# Reshaping a nanobody against a molybdenum cofactor carrier protein

The surface this nanobody covers is mostly helical, with loops at its edges, and it mixes acidic side chains with aromatic rings and small residues. It belongs to a bacterial molybdenum cofactor carrier protein, of which the sequence here may be a single domain.

Target: MTDEYSTRADSRQPIVGVMGSGREEHPELTGPLGEWIAGRGCHLLTGGGGGVMVAVSRSFYSVEGRLGRSIGVLPGDPAAGEPGIPGGYPNPWVEIPVRTHLPLSGERGREAMSRNHLNVLTADAIVALPGGAGTRSEVELALEYRRPLMCWLGENGIIAGLEEGAAPLAGSFEELADFLEREIGPPGTA

Starting nanobody: QVQLQQSGGGLVQAGGSLRLSCAASGRIDSTYRMGWFRQAPGKEREFVGGISWSVGAKTYADSVRGRFTISRDDAKATVYLQMNSLKPEDTAVYYCATAPYGKYYGSASEYKIWGQGTQVTVSS

The two are predicted to dock like this:
Amino acid sequence: MTDEYSTRADSRQPIVGVMGSGREEHPELTGPLGEWIAGRGCHLLTGGGGGVMVAVSRSFYSVEGRLGRSIGVLPGDPAAGEPGIPGGYPNPWVEIPVRTHLPLSGERGREAMSRNHLNVLTADAIVALPGGAGTRSEVELALEYRRPLMCWLGENGIIAGLEEGAAPLAGSFEELADFLEREIGPPGTA
Amino acid sequence: QVQLQQSGGGLVQAGGSLRLSCAASGRIDSTYRMGWFRQAPGKEREFVGGISWSVGAKTYADSVRGRFTISRDDAKATVYLQMNSLKPEDTAVYYCATAPYGKYYGSASEYKIWGQGTQVTVSS
């Protein structure tokens, strides 16, 4: 056995997953986060839809000289035999659309046929921004799979229905950035 | 409140270079973005480029991409705009600005704190 497998795995760029509202963009959160992920040489992973997903992807995409790509794992069409993508997917700033046969997301995001499992398992670290029941289900899934997760809600944001203390919460962008640095590892010697 | 002090600028021949500086008088929130804008006579302010304070992530308008470079010096709380291969159409008053992120990224209306402006004149 050669060290070829270990060497290639160690050279992969980290993947930061971002989840949140499918409707509201929260630019005061998605803007700095998208630029941070891009500037750190990470891939961005989202569900490829609107709201937080489109806003963070747009912020990420705008960064000059970035090493990572915007990845969207898309819900599938429930009709068998048709390779369908629901309307509104992928948003324009997804560079790598990952098509799935998995029709469920949102409120049904914990069910076996949900693409949210793929997002949660694939990301090296996960950031949850304000959102509704769909975001709560993704947070709960990340906790179930013991994935590195940090919520960042800003001054007035919530994840509807998520119990206080159920998930780690950053009190500032600096705390969120420290968490991400710890989980994705150093980008090499500074 | 943070104040922005600009320096640099002046008259240069086409093809030349200039470097503009924008020094902040206080700590800039890591969720704020620093932007460079310019305003030619009779035109609206237009985005030139921006840099995040947190990690130095940079964006540029198409008209300056490859010719202008933004950098920062955290110890001096200063952002720089290095302008190379200058053209007469780059003649404008240049402004630095800062604001929290907004929906219309690169729009001057989203920026709250502005430097005083620095004239750049490029002769043919």
């Amino acid at each position: 056995m050669t060290d070829e497998y270990s060497t290639r795995a160690d050279s992969r760029q980290p993947i930061v997953g971002v989840m949140g509202s499918g409707r509201e963009e929260h630019p005061e959160l998605t803007g700095p986060l998208g630029e941070w992920i891009a500037g750190r040489g990470c891939h961005l992973l989202t569900g490829g839809g609107g709201g937080v997903m489109v806003a963070v992807s747009r912020s990420f995409y705008s960064v000059e000289g970035r090493l990572g790509r915007s990845i969207g794992v898309l819900p599938g069409d429930p009709a068998a035999g048709e390779p369908g993508i629901p309307g509104g997917y992928p948003n324009p700033w997804v560079e790598i659309p990952v098509r799935t046969h998995l029709p469920l997301s949102g409120e049904r995001g914990r069910e076996a046929m949900s693409r949210n499992h793929l997002n949660v398992l694939t990301a090296d670290a996960i950031v949850a921004l304000p959102g509704g029941a769909g975001t709560r289900s993704e947070v709960e899934l990340a906790l179930e799979y013991r994935r590195p997760l940090m919520c960042w809600l800003g001054e007035n944001g919530i994840i509807a229905g998520l119990e206080e203390g159920a998930a780690p919460l950053a009190g500032s962008f600096e705390e969120l950035a420290d968490f991400l640095e710890r989980e994705i590892g150093p980008p090499g010697t500074a | 409140q943070v104040q922005l002090q600009q320096s640099g600028g002046g008259l240069v021949q086409a093809g030349g270079s200039l470097r503009l500086s924008c020094a902040a008088s206080g700590r800039i929130d890591s969720t704020y973005r620093m932007g460079w804008f310019r305003q030619a006579p009779g035109k609206e302010r237009e985005f030139v480029g921006g840099i995040s304070w947190s990690v130095g992530a940079k964006t540029y308008a198409d008209s300056v991409r490859g010719r202008f470079t933004i950098s920062r010096d955290d110890a001096k709380a200063t952002v720089y705009l290095q302008m190379n291969s200058l053209k007469p159409e780059d003649t404008a008053v240049y402004y630095c600005a800062t604001a929290p992120y907004g929906k219309y990224y690169g729009s001057a209306s989203e920026y709250k704190i502005w430097g005083q402006g620095t004239q750049v004149t490029v002769s043919s």

Every structure and outcome here comes from computation, with nothing measured in a lab. In each round, a script makes replacements in the template, the best nanobody so far. Numbering runs sequentially along each chain and follows no antibody scheme.

## Round 1: p.Glu110Ser

Glu110, in the nanobody's CDR3 loop, has no lasting contact with the target. What happens when a small, neutral serine takes its place?

The variant comes out behind in the prediction and cannot be placed reliably on the target. The contacts offer no explanation, and the starting design remains the template.

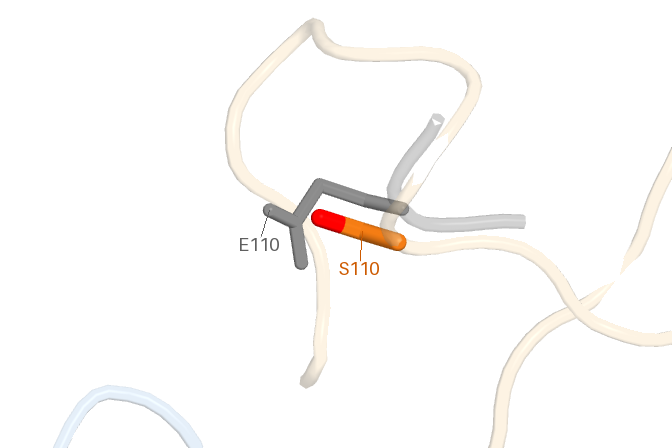
The p.Glu110Ser site, with the old side chain gray and the new one orange; target residues would be blue, but none is close enough to draw. Here and below, any dashes link polar atoms that lie close in one sampled model; the description keeps to bonds found in a majority of the models.

## Round 2: p.Lys103Ala

Lys103 in CDR3 grazes the target's Glu25, Pro27 and Arg58. How does the design fare with alanine there?

It is inferior by the score, and its position on the target becomes uncertain. A positive charge near target Glu25 may be worth more than such light contact suggests. The lysine stays.

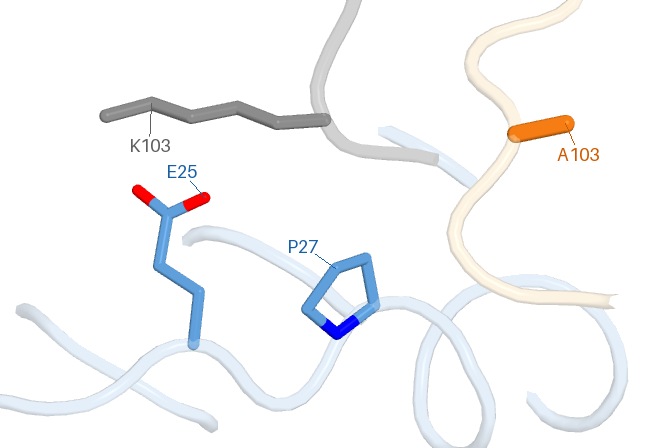
p.Lys103Ala near target Glu25 and Pro27, with the variant overlaid on the earlier design's pose.

## Round 3: p.Tyr105Phe

Also in CDR3, Tyr105 brushes the target's Glu35 and Ser62. What does removing just its hydroxyl do?

The prediction puts this variant behind, with no dependable binding mode. The hydroxyl plausibly suits these polar neighbors better than a bare ring does, and the template keeps it.

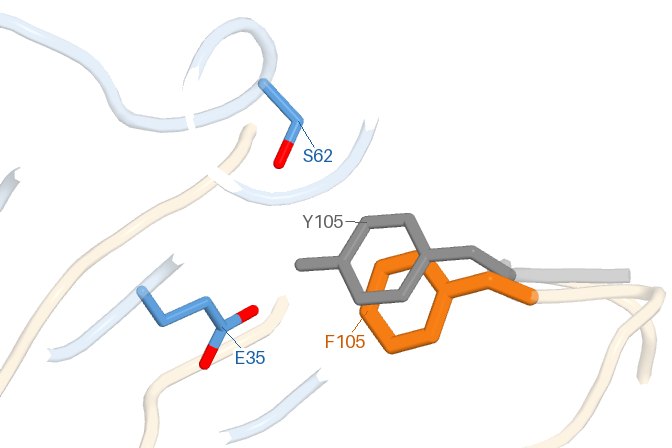
p.Tyr105Phe beside target Glu35 and Ser62.

## Round 4: p.Asp29Pro and p.Lys112Gln

Neither Asp29 in CDR1 nor Lys112 in CDR3 holds a steady contact with the target. What comes of changing them to proline and glutamine?

The pair is superior by the score and enters the template. Both new residues also stay off the target, so the contacts do not explain the gain. Proline might stiffen CDR1, but neither replacement can be credited alone.

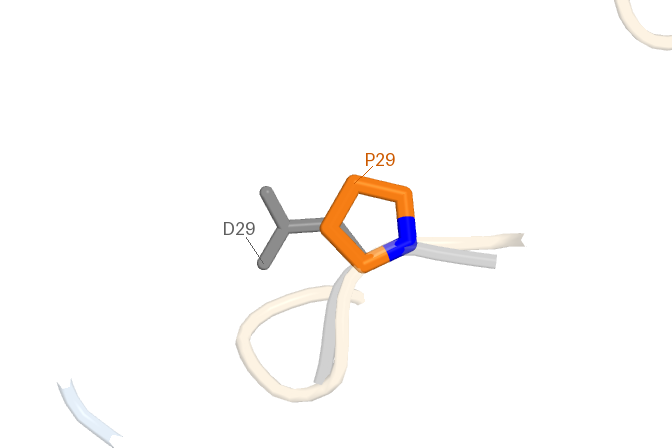
The p.Asp29Pro site, with no target residue near enough to show.

## Round 5: p.Arg33Leu

Arg33 in CDR1 lies against the target's Glu35 and forms a salt bridge with it. How does a hydrophobic leucine compare?

It comes out far behind, and the prediction settles on no clear arrangement. Leucine cannot pair with a carboxylate, so target Glu35 probably loses a valuable partner. Arginine is retained.

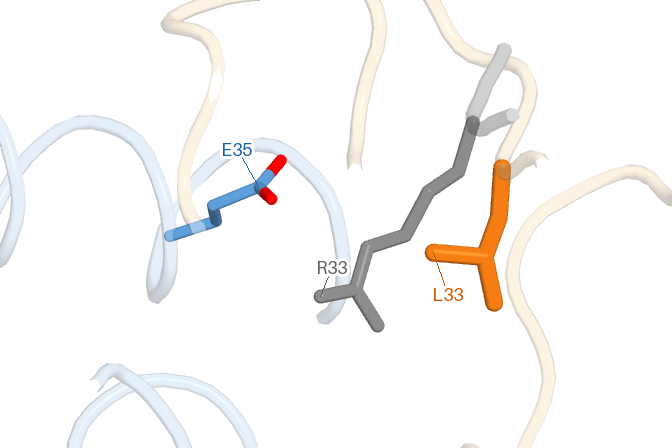
p.Arg33Leu next to target Glu35.

## Round 6: p.Thr31Ile

Thr31 in CDR1 rests against a hydrophobic patch made of the target's Pro32, Trp152 and Phe173. What does the larger, nonpolar isoleucine do here?

This variant is far inferior by the score and has no trustworthy placement. Isoleucine looks chemically suited to the patch, so the contacts leave the result unexplained. The template is unchanged.

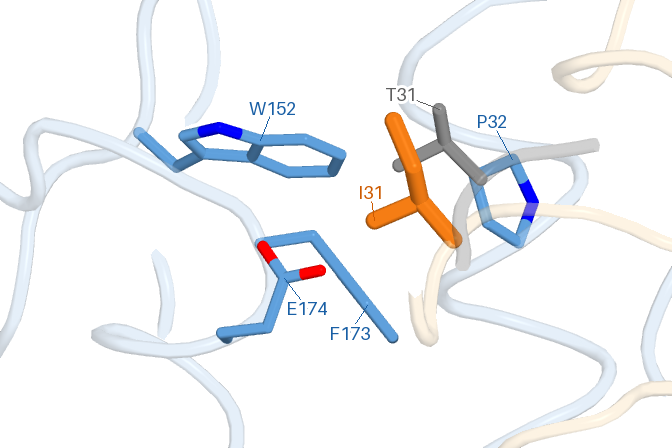
p.Thr31Ile among target Pro32, Trp152, Phe173 and Glu174.

## Round 7: p.Ala99Gly

Ala99, near the start of CDR3, makes no consistent contact with the target. What follows when glycine replaces it?

The design comes out ahead in the prediction and becomes the template. Gly99 does not engage the target either. Its extra backbone freedom may help the loop settle, though the contacts cannot confirm that.

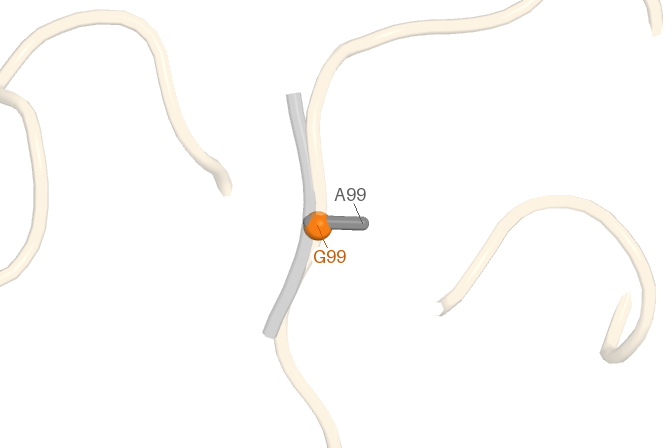
The p.Ala99Gly site, where no target residue is within drawing range.

## Round 8: p.Lys103Ser and p.Ser107Gly

Lys103 now sits against the target's Glu25, while its CDR3 neighbor Ser107 has no regular contact. What is the effect of shrinking both?

The result is inferior by the score, so neither is kept. Ser103 only skims target Pro27 and Arg58, and Gly107 stays clear. The nanobody's Tyr105 gains contact with target Ser62, but its Arg33 loses both packing and salt bridge with target Glu35. That lost charge pair may be the cost, though it cannot be traced to one replacement.

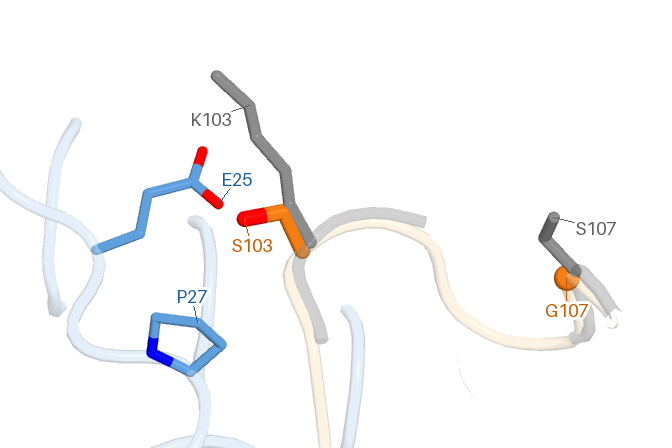
p.Lys103Ser and p.Ser107Gly, with target Glu25 and Pro27.

## Round 9: p.Ser54Lys

Ser54 in CDR2 touches the target's Phe173. How does a long, positively charged lysine do in that spot?

It falls far behind in the prediction, leaving the docking in doubt. A small residue probably fits beside this aromatic ring where lysine would be crowded or poorly solvated. Serine remains.

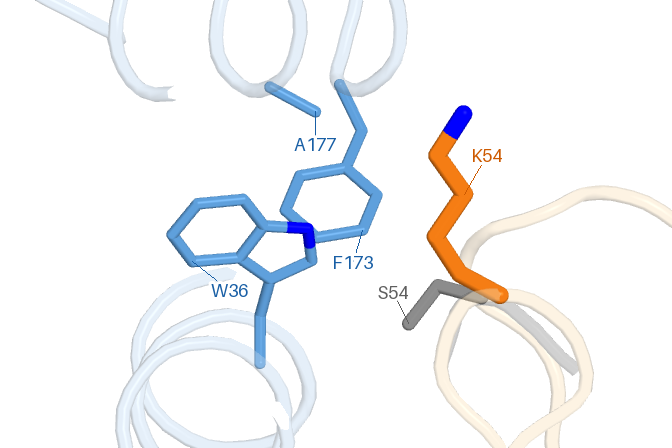
p.Ser54Lys near target Trp36, Phe173 and Ala177.

## Round 10: p.Thr31Met

Thr31 still meets the target's Pro32, Trp152 and Phe173. What about a flexible, unbranched methionine?

By the score it is inferior, and it is dropped. Met31 touches the same patch, while the nanobody's Lys103 gains contact with target Pro27 and its Tyr105 with target Ser62. Added contacts evidently do not guarantee a better design, and these do not explain the decline.

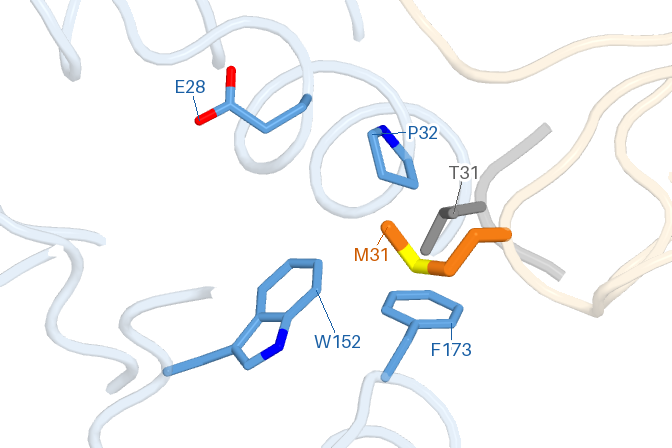
p.Thr31Met with target Glu28, Pro32, Trp152 and Phe173.

## Round 11: p.Thr31Phe and p.Tyr101Ser

Thr31 occupies its hydrophobic patch, and Tyr101 in CDR3 lies over the target's Gly31, Pro32 and Glu35, hydrogen bonding to the last. What if one position gains a ring while the other loses one?

The variant comes out far behind, without a credible pose, and is discarded. Serine is probably too short to do the tyrosine's work, and phenylalanine may crowd the patch. Either or both could be responsible.

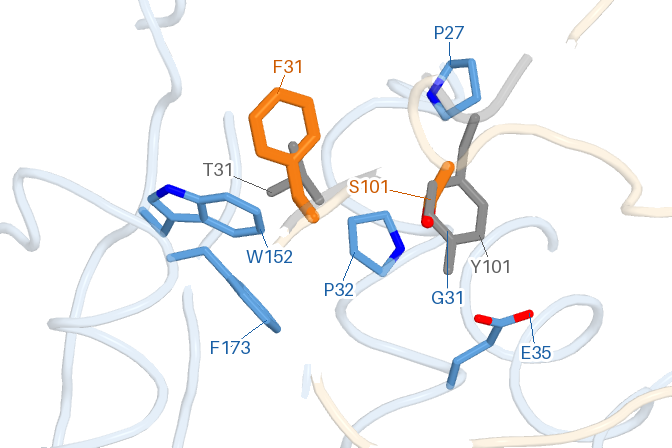
p.Thr31Phe and p.Tyr101Ser, overlaid on the earlier design's pose, with target Pro27, Gly31, Pro32, Glu35, Trp152 and Phe173.

## Round 12: p.Lys103Ser and p.Tyr105Phe

Lys103 leans on the target's Glu25, and Tyr105 lightly meets its Glu35 and Ser62. How do serine and phenylalanine perform together?

They are far inferior by the score, and the template holds. Ser103 makes only glancing contact with target Pro27 and Arg58, Phe105 settles against target Ser62, and the nanobody's Arg33 stops packing against target Glu35. Giving up both a positive charge and a hydroxyl may suit this acidic surface poorly, consistent with the earlier rounds at these positions.

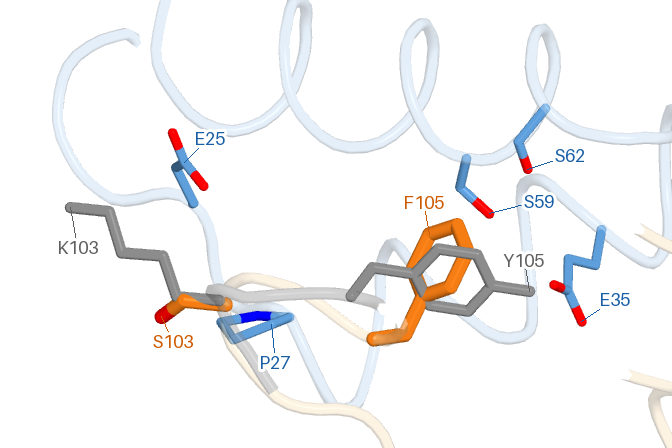
p.Lys103Ser and p.Tyr105Phe, with target Glu25, Pro27, Glu35, Ser59 and Ser62.

## Round 13: p.Val55Thr and p.Tyr105Arg

Val55 in CDR2 presses on the target's Trp36, while Tyr105 just reaches its Glu35 and Ser62. What do a polar threonine and a charged arginine bring?

The prediction leaves them far behind and finds no convincing placement, so both are set aside. Threonine puts a hydroxyl where a methyl was, beside an aromatic ring, and arginine gives up the tyrosine's shape. Their effects cannot be separated.

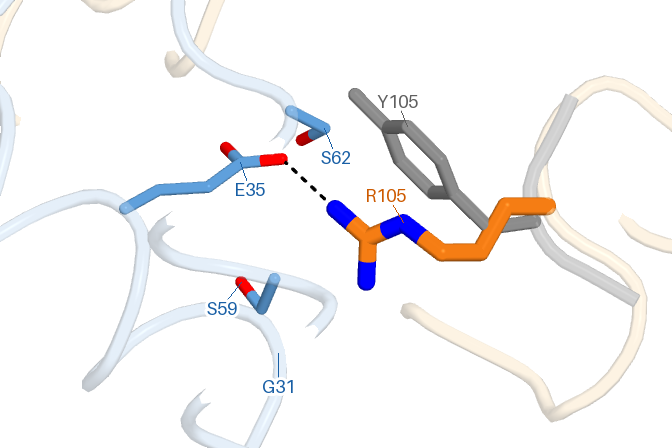
p.Tyr105Arg near target Gly31, Glu35, Ser59 and Ser62.

## Round 14: p.Tyr111Asp

Tyr111 in CDR3 has no persistent contact with the target. What happens when this large ring becomes a short acid?

The variant is superior by the score and takes over as the template. Asp111 stays off the target too, but contacts shift elsewhere: the nanobody's Ser52 and Tyr105 now pack against target Glu35, and its Thr59 against target Val63, while its Arg33 loses packing with Glu35. The benefit is probably indirect, perhaps through a reseated CDR3.

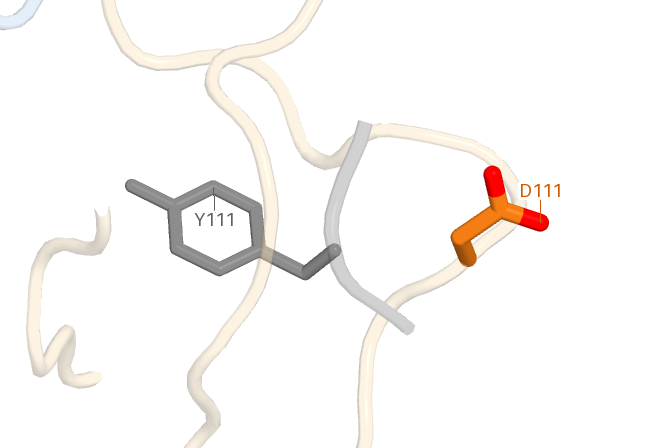
p.Tyr111Asp, with the old binder overlaid on the new pose and no target residue close enough to appear.

## Round 15: p.Thr31Ile

Thr31 continues to contact the target's Pro32, Trp152 and Phe173. How does isoleucine fare in the present template?

This time it comes out ahead in the prediction and is carried forward. Ile31 touches the same residues, plausibly offering them a better nonpolar match. The identical replacement fell far behind in round 6, before p.Ala99Gly and p.Tyr111Asp, so its value appears to depend on the rest of the nanobody.

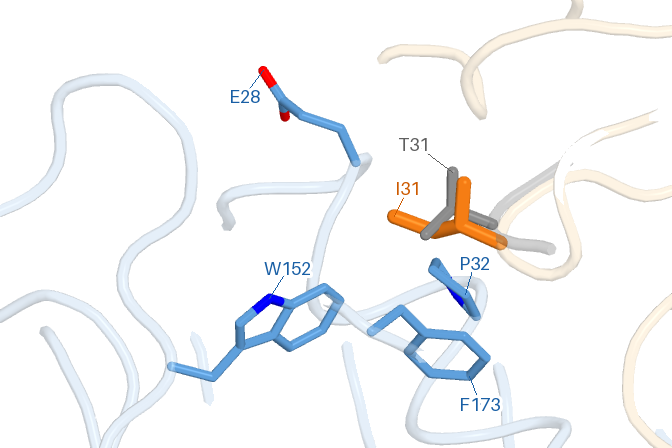
p.Thr31Ile amid target Glu28, Pro32, Trp152 and Phe173.

## Round 16: p.Lys103Tyr

In this template, Lys103 makes only faint contact with the target's Glu25 and Pro27. What does an aromatic tyrosine change?

The design is far inferior by the score, and lysine is kept. Tyr103 finds no stable contact, and the nanobody's Tyr105 loses its hydrogen bond to target Glu35 along with its packing against target Glu35 and Arg58. Lysine may help position this stretch of CDR3, since every variant lacking it falls behind.

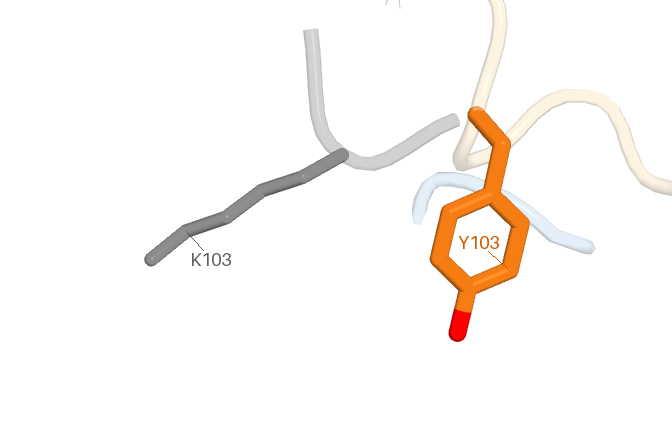
p.Lys103Tyr, with the old binder overlaid on the new pose and no target residue near enough to draw.

## Round 17: p.Ser52Asn and p.Val55Tyr

In CDR2, Ser52 grazes the target's Glu35, and Val55 nestles against its Trp36 and Gly39. What results from enlarging both?

The pair lands far behind in the prediction, with no well-defined complex, and is not adopted. CDR2 may lie too close to the helix for larger side chains, although neither replacement is tested alone.

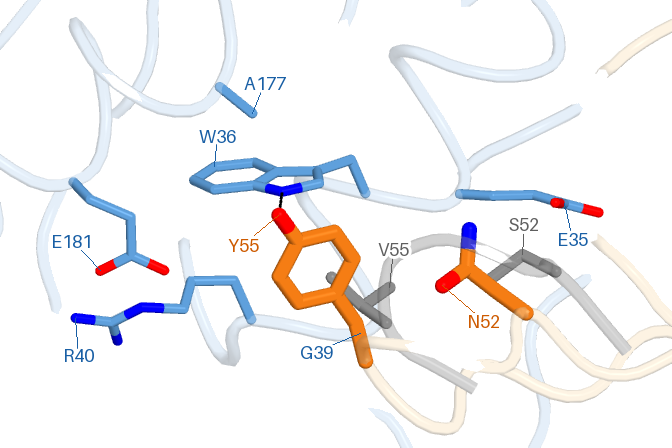
p.Ser52Asn and p.Val55Tyr, with target Glu35, Trp36, Gly39, Arg40, Ala177 and Glu181.

## The resulting design

The best design is the template from round 15, carrying p.Asp29Pro, p.Thr31Ile, p.Ala99Gly, p.Tyr111Asp and p.Lys112Gln. It comes out far ahead of the start, with a confidently predicted interface. Among the replaced positions, only Ile31 steadily touches the target.

Final nanobody: QVQLQQSGGGLVQAGGSLRLSCAASGRIPSIYRMGWFRQAPGKEREFVGGISWSVGAKTYADSVRGRFTISRDDAKATVYLQMNSLKPEDTAVYYCATGPYGKYYGSASEDQIWGQGTQVTVSS

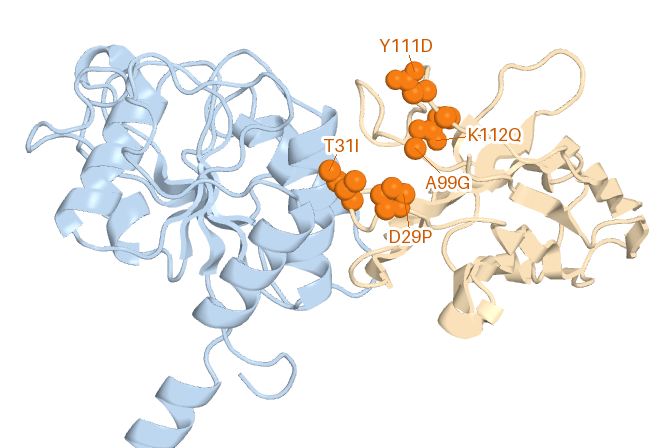
The whole final complex, with the target pale blue, the binder pale orange and the side chains that differ from the start as orange spheres.

## What this target wants from a binder

The predictions favor surrounding the target's Glu35 with a salt bridge from the binder's Arg33 and hydrogen bonds from its Tyr101 and Tyr105. The rings add packing, Tyr101 against target Gly31 and Pro32, and Tyr105 against target Arg58, Ser59 and Ser62. Lysine is preferred at binder position 103, near target Glu25, despite its light contact.

On the hydrophobic side, they favor compact residues: binder Ile31 on target Pro32, Trp152 and Phe173, provided the rest of the nanobody accommodates it, with binder Ser54 on target Phe173 and binder Val55 on target Trp36 and Gly39.

Other modelled contacts go untested. The target's Glu64 takes a backbone hydrogen bond from binder Lys58, packing from Tyr60 and a salt bridge from Arg65. Binder Ala57 and Thr59 meet target Val63, and binder Ser30 hydrogen bonds to target Glu174.

The predictions disfavor stripping polar partners from target Glu35, replacing binder Lys103 and adding bulk to CDR2. They also warn against treating positions off the interface as neutral, since replacements there move the design in both directions.